The target is a helix-turn-helix transcriptional regulator from Bacteroidota, possibly one domain of a larger protein. The binder is a 114-residue nanobody, numbered sequentially along its chain.

Target sequence: MSAQLGNLEETILLLILILKDDDAYGVSIADAYLEKMNKTISIPAVHTVLKRLEDKGLVKSVLGDASPVRGGKRKRIYTVSKLGLSALNESKESRMMLWNMVPATSILK

Starting nanobody: QVQLVESGGGLVQAEGSLRLSCLVSGDTSNALSAGWYRQAPGKQREFVARIVGDELIQYADSVRGRFTISKDNSKKTLYLQMGSLQPEDTAVYYCRLIADEIYWGQGTQVTVSS

In silico complex, binder last:
């Protein structure tokens, strides 16, 4: 039984997976949030969610290589854990179950 | 202490195939993901493929359908099967393991001639 994911927690987990070409860290996740959700999120808010996810064991982090592009400091990069993947799958399945129960006579326009 | 050693690179004609191997030694009990990156001359190192948590496989768009990542836990070896190779695949290919730290191999050269 997985813990229930908040909407922002689920979004951040998905964005880490969407960032497959780049390492996921606070700034890159915030940039991806704006690009994919067409909404802004502050970097401190991203870090607050990442800490909650890490405390729940849904992500793990390590220090990456130094990057001259972002001020030269090492960035903490995040990877979705096996538990995090399971939580995402359970969230997806639960939502799909409810959508499948919406009567066919209900028309979304 | 974790060490990664790539092998299997070489010169190959366009449309050819190669299989890269990455032998992992040391304690991998904390491994989170394992993957391949590549760097062509004058370009930034770029993602190619990875396995996350033994459950999720991701590919760069440029290699999807042509490359296959796999691993053999009994041999502690990560593989990259590269098919339909093109000159733009020419690069040094690096194995990367994320565990307690980020570990990189030394790289193996792949050269695809036209």
């Amino acid at each position: 039984m997985s813990a229930q994911l908040g909407n922002l927690e689920e979004t951040i987990l998905l964005l880490i997976l969407i960032l497959k070409d780049d390492d996921a860290y606070g700034v890159s996740i915030a940039d991806a949030y704006l690009e994919k959700m067409n909404k802004t999120i502050s970097i401190p808010a991203v870090h607050t969610v990442l800490k909650r996810l890490e405390d729940k064991g849904l992500v793990k982090s390590v220090l990456g290589d130094a990057s001259p592009v972002r001020g030269g400091k090492r960035k903490r990069i995040y990877t979705v854990s096996k538990l995090g993947l399971s939580a995402l799958n359970e969230s997806k399945e639960s939502r799909m179950m409810l959508w499948n129960m919406v009567p066919a006579t209900s028309i979304l326009k | 202490q974790v060490q990664l050693v790539e092998s299997g690179g070489g010169l190959v004609q366009a449309e050819g195939s190669l299989r890269l191997s990455c032998l992992v030694s040391g304690d991998t009990s904390n491994a989170l993901s394992a993957g391949w990156y590549r760097q062509a001359p004058g370009k930034q190192r770029e993602f190619v493929a990875r396995i996350v948590g033994d459950e999720l496989i991701q590919y760069a768009d440029s290699v999807r359908g042509r490359f296959t990542i796999s691993k053999d836990n009994s041999k502690k070896t990560l593989y990259l099967q590269m098919g339909s190779l093109q000159p733009e695949d020419t690069a040094v290919y690096y194995c990367r393991l994320i565990a307690d730290e980020i570990y990189w191999g030394q790289g193996t050269q792949v050269t695809v001639s036209s």

The site on the target spans helical residues such as Leu17, Lys82 and Leu85, strand residues such as Lys60, Val62 and Thr79, and loops carrying Lys20, Asp21, Asp23 and Asp65. All structures and outcomes here come from computation, not experiment. Each candidate is made from, and compared with, the best design so far, called the baseline.

What does L32K do in CDR1? Computed binding goes down sharply. The binder's Leu32 rests against the target's Lys60 and Thr79, and with lysine there the model finds no reliable binding position. A positive charge beside Lys60 is a plausible cause.

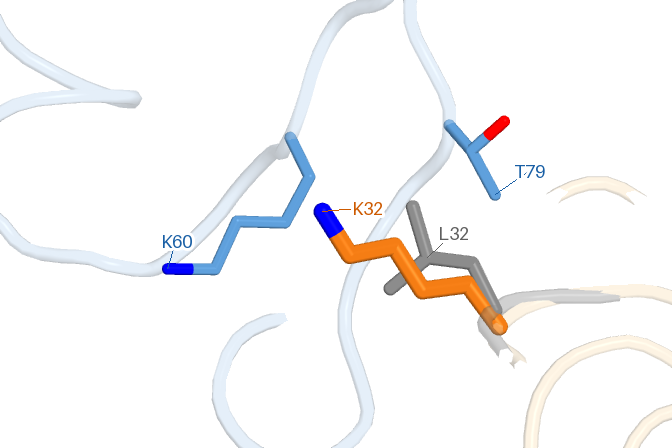
L32K laid onto the baseline pose near target Lys60 and Thr79, with the old side chain gray, the new one orange and target residues blue. The close-ups each come from a single predicted structure, whose polar contacts are dashed; the text goes by what most predictions agree on, which may be fewer bonds.

How does R96E fare in CDR3? It is strongly disfavored by the calculation. The binder's Arg96 forms a salt bridge with the target's Asp23, while the glutamate version cannot be placed with confidence. The charge reversal probably turns attraction into repulsion.

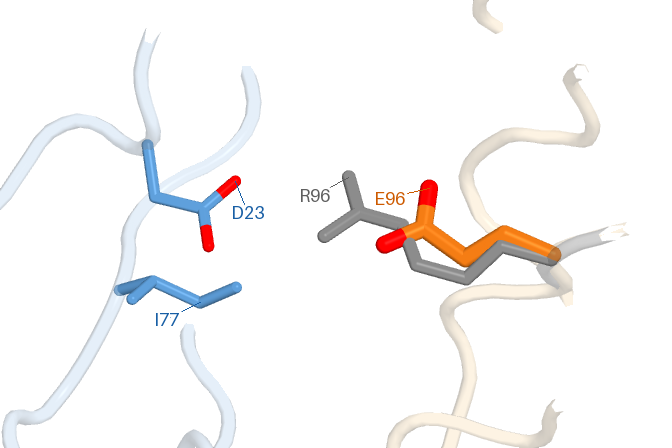
R96E overlaid on the baseline pose, with target Asp23 and Ile77.

What about L32W together with V52L? The modelled interface deteriorates badly, leaving no dependable pose. Tryptophan replaces the leucine against the target's Lys60 and Thr79, and leucine replaces a CDR2 valine that only grazes its Thr79, Val80 and Leu85. Both add bulk, so crowding is possible, but neither can be blamed alone.

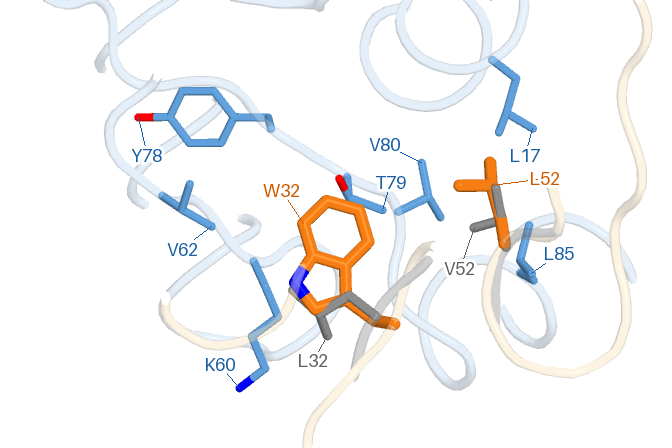
L32W and V52L overlaid on the baseline pose, with target residues including Lys60, Thr79, Val80 and Leu85.

How do L56Y and D100E do as a pair? Computed binding goes down. The new tyrosine in CDR2 meets the target's Leu17 and Leu85 as leucine did, and CDR3 position 100 still only brushes its Val62. The binder gains a salt bridge from Asp54 to the target's Lys82, but its Arg50, Tyr59 and Asp61 lose their polar links to the target's Lys20, which may be the greater cost.

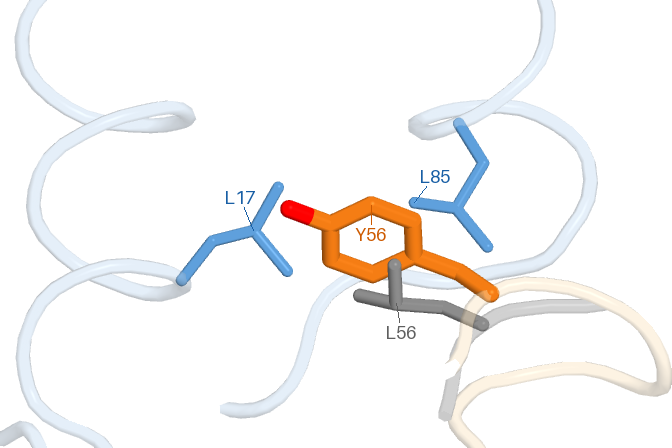
L56Y beside target Leu17 and Leu85.

What happens with V52W alone? It is computed to be highly unfavorable. The light contact of the binder's Val52 with the target's Thr79, Val80 and Leu85 gives way to a complex with no trustworthy pose. The gap is probably too small for an indole ring.

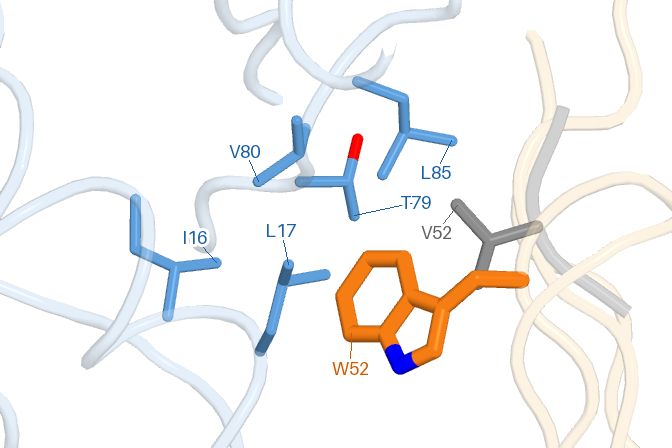
V52W near target Leu17, Thr79, Val80 and Leu85.

Where do Q58V and Y59E lead in CDR2? The modelled interface deteriorates. Valine keeps the contact of the binder's Gln58 with the target's Lys20 but cannot make its hydrogen bond to the backbone of the target's Leu17. Position 59 loses its backbone hydrogen bond to that lysine, and the binder's Arg50 shifts from the target's Lys20 to Leu19. The lost bonds may explain the drop, though the edits' shares are unknown.

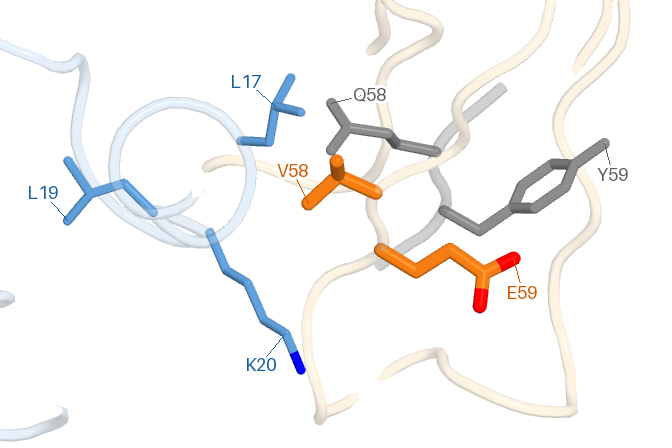
Q58V and Y59E with target Leu17, Leu19 and Lys20.

What does G53H bring to CDR2? Computed binding goes down steeply. The binder's Gly53 hardly reaches the target's Lys82, whereas histidine lies against its Ser81, Lys82 and Leu85 and hydrogen-bonds to the Lys82 backbone. These added contacts do not explain the result, though so large a side chain might strain the loop.

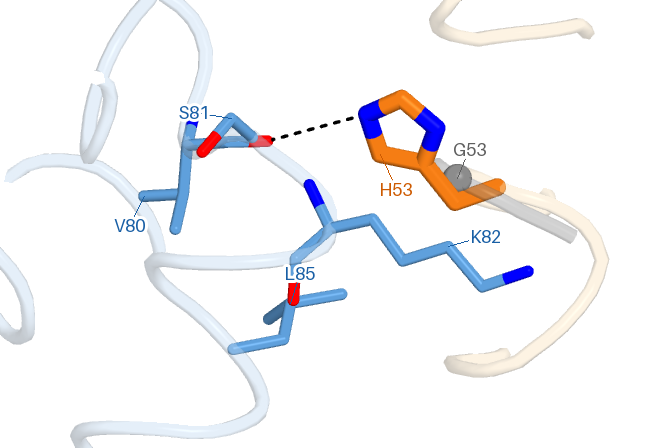
G53H beside target Ser81, Lys82 and Leu85.

How is Q58E received? The calculation strongly disfavors it and settles on no convincing pose. Glutamate has nearly the shape of the binder's Gln58 but lacks the amide NH2 that can donate a hydrogen bond to the backbone of the target's Leu17. Its charge, even close to the target's Lys20, apparently offers no compensation.

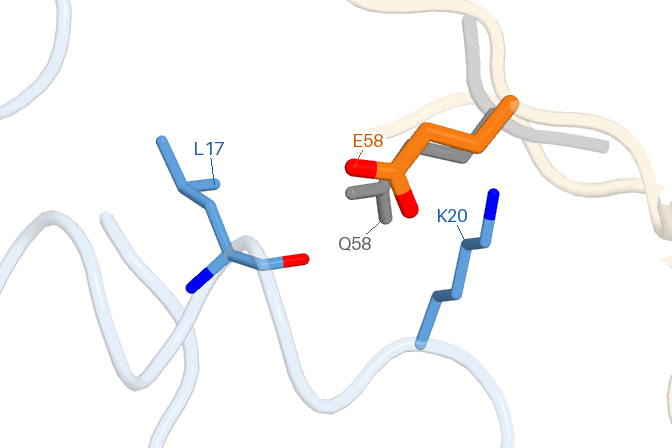
Q58E near target Leu17 and Lys20.

What comes of E55L in CDR2? The modelled interface improves, and this candidate becomes the baseline. The binder's Glu55 lies against the target's Lys82 without forming a salt bridge. Leucine keeps that contact and also reaches the target's Leu85, so a nonpolar side chain seems a better match for this helix surface.

Other contacts move too. The binder's Arg50 trades its hydrogen bond to the target's Lys20 backbone for bonds to the Leu17 and Leu19 backbone. The binder's Phe47 gains a backbone hydrogen bond to the target's Asp21, while the binder's Asp61 loses its salt bridge to the target's Lys20.

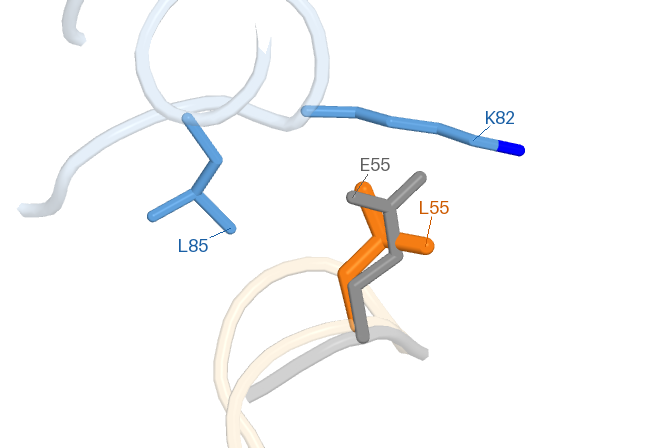
E55L beside target Lys82 and Leu85.

What follows from Y59Q with R96D? Computed binding goes down by a wide margin, with no reliable pose. The edits alter the binder residues that make a backbone hydrogen bond to the target's Lys20 and a salt bridge to its Asp23. Given the result for R96E, the acid at position 96 is the likelier cause, though Y59Q is not tested alone.

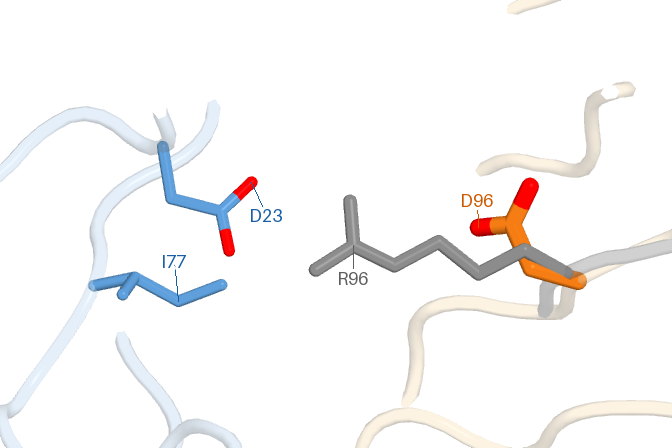
R96D overlaid on the baseline pose, with target Asp23 and Ile77.

How does R50T play out in CDR2? It is computed to be unfavorable. The binder's Arg50 lies along the target's Lys20 and hydrogen-bonds to the backbone of its Leu17 and Leu19. Threonine makes no lasting contact, presumably because it is too short.

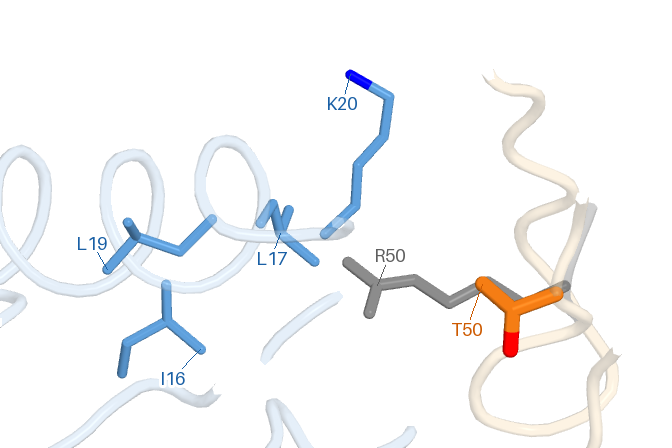
R50T near target Leu17, Leu19 and Lys20.

And V52I? Computed binding stays about level, so the baseline keeps valine. Isoleucine settles against the target's Leu85, which valine only skims, but the binder's Arg50 loses its hydrogen bond to the target's Leu19. The two effects may cancel.

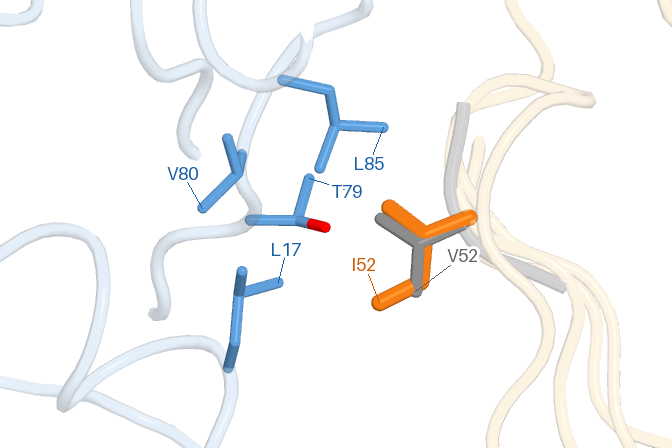
V52I with target Leu17, Thr79, Val80 and Leu85.

What is the effect of I102V in CDR3? Computed binding goes up, and the edit joins E55L in the baseline. The binder's Ile102 presses against the target's Val62, Gly64 and Ile77, while valine touches that area only lightly. Meanwhile the binder's Arg96 gains a salt bridge to the target's Asp65, and its framework Tyr37 gains a hydrogen bond to the target's Lys20 backbone. The smaller side chain may let these polar partners draw closer.

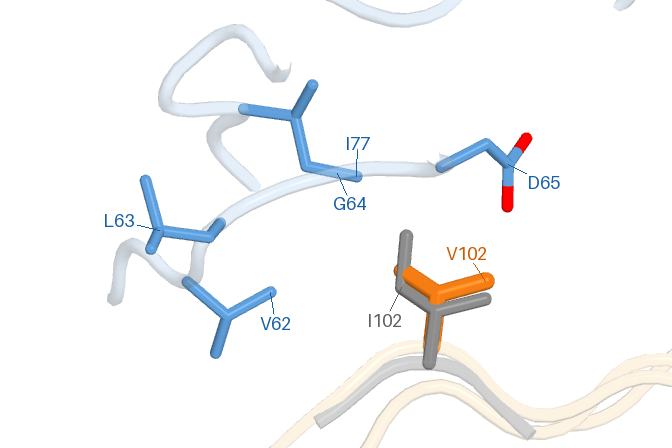
I102V with target Val62, Gly64, Asp65 and Ile77.

What about L56V? The calculation disfavors it. The binder's Leu56 spans the target's Leu17 and Leu85, but valine reaches only Leu85. The binder also loses the Tyr37 hydrogen bond and the contact between its Leu55 and the target's Lys82. Valine appears too short to cover this hydrophobic patch.

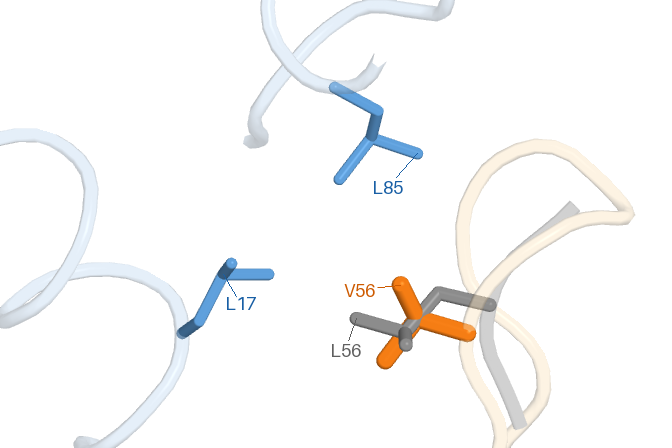
L56V beside target Leu17 and Leu85.

How does R50Q turn out? The modelled interface deteriorates. Glutamine makes none of arginine's hydrogen bonds to the target's Leu17 and Leu19 backbone and only brushes its Lys20. The binder's Val52 gains contact with the target's Leu85, but the salt bridge from the binder's Arg96 to the target's Asp65 goes. As with threonine, arginine's reach and donor groups seem to be missed.

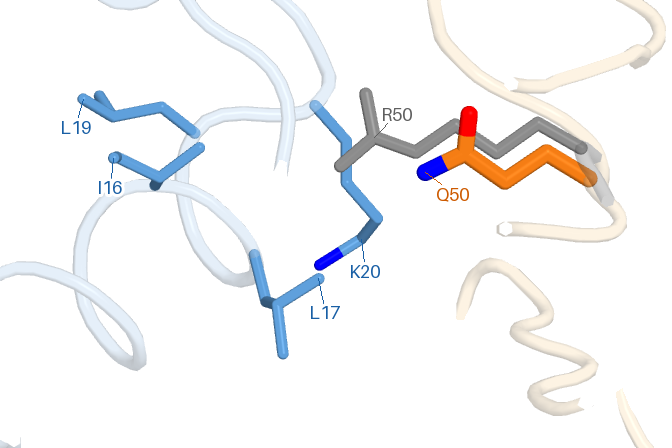
R50Q near target Leu17, Leu19 and Lys20.

What does Q58R do? It is computed to be very unfavorable. The binder's Gln58 hydrogen-bonds to the backbone of the target's Leu17, while arginine yields no credible pose. Arginine can donate hydrogen bonds too, but it is longer and brings a positive charge near the target's Lys20. Together with the valine and glutamate results, this suggests a need for a neutral donor of glutamine's length.

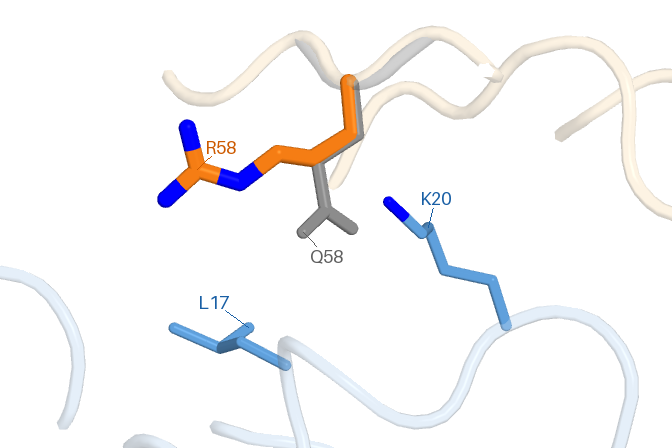
Q58R overlaid on the baseline pose, with target Leu17 and Lys20.

What do G53A and D100N do together? The pair is favored by the calculation, and both edits are carried forward. Alanine sits against the target's Ser81 and Lys82, where glycine offers only a glancing contact. Asparagine removes a charge but, like aspartate, just skims the target's Val62, and the binder's Tyr37 loses its hydrogen bond. A methyl group may fill a space too tight for histidine, but the gain cannot be assigned to either edit alone.

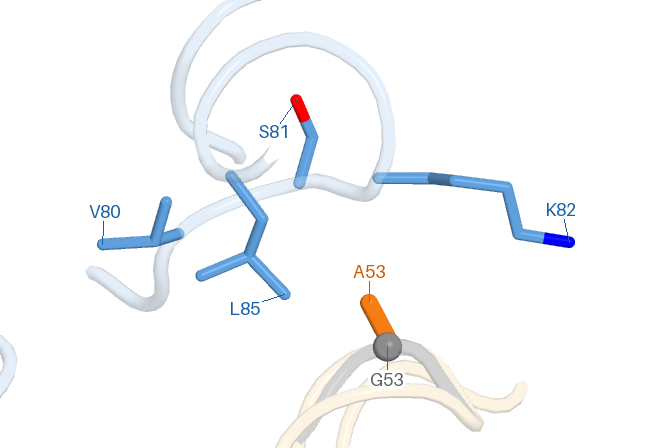
G53A beside target Ser81, Lys82 and Leu85.

That candidate is the best overall. With G53A, E55L, D100N and I102V, its computed binding is far above that of the starting nanobody, and its interface is predicted with confidence.

Final nanobody: QVQLVESGGGLVQAEGSLRLSCLVSGDTSNALSAGWYRQAPGKQREFVARIVADLLIQYADSVRGRFTISKDNSKKTLYLQMGSLQPEDTAVYYCRLIANEVYWGQGTQVTVSS

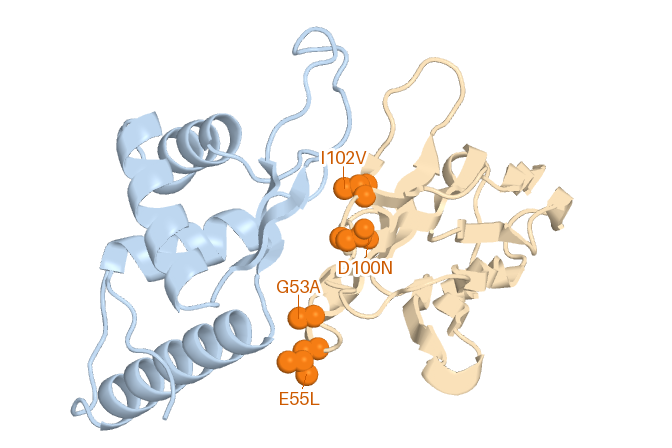
The final complex, with the target pale blue, the binder pale orange and the side chains that differ from the start as orange spheres.

For this target, the predictions favor a binder with leucines at positions 55 and 56 covering the target's Leu17, Lys82 and Leu85, and another at 32 against its Lys60 and Thr79. They favor Arg50 and Gln58 on the binder for hydrogen bonds to the target's backbone around Leu17, and Arg96 for salt bridges to its Asp23 and Asp65. The binder's framework Phe47 and Trp104, never edited, add contacts at the target's Lys20, Asp21 and Asp65.

Modest side chains suit the binder's other interface positions: valine or isoleucine at 52, valine at 102, and alanine at 53, tested only alongside Asn100. The predictions argue against large rings at 52 or 53, lysine at 32, an acid at 96, either charge at 58, and shorter side chains at 50 or 56.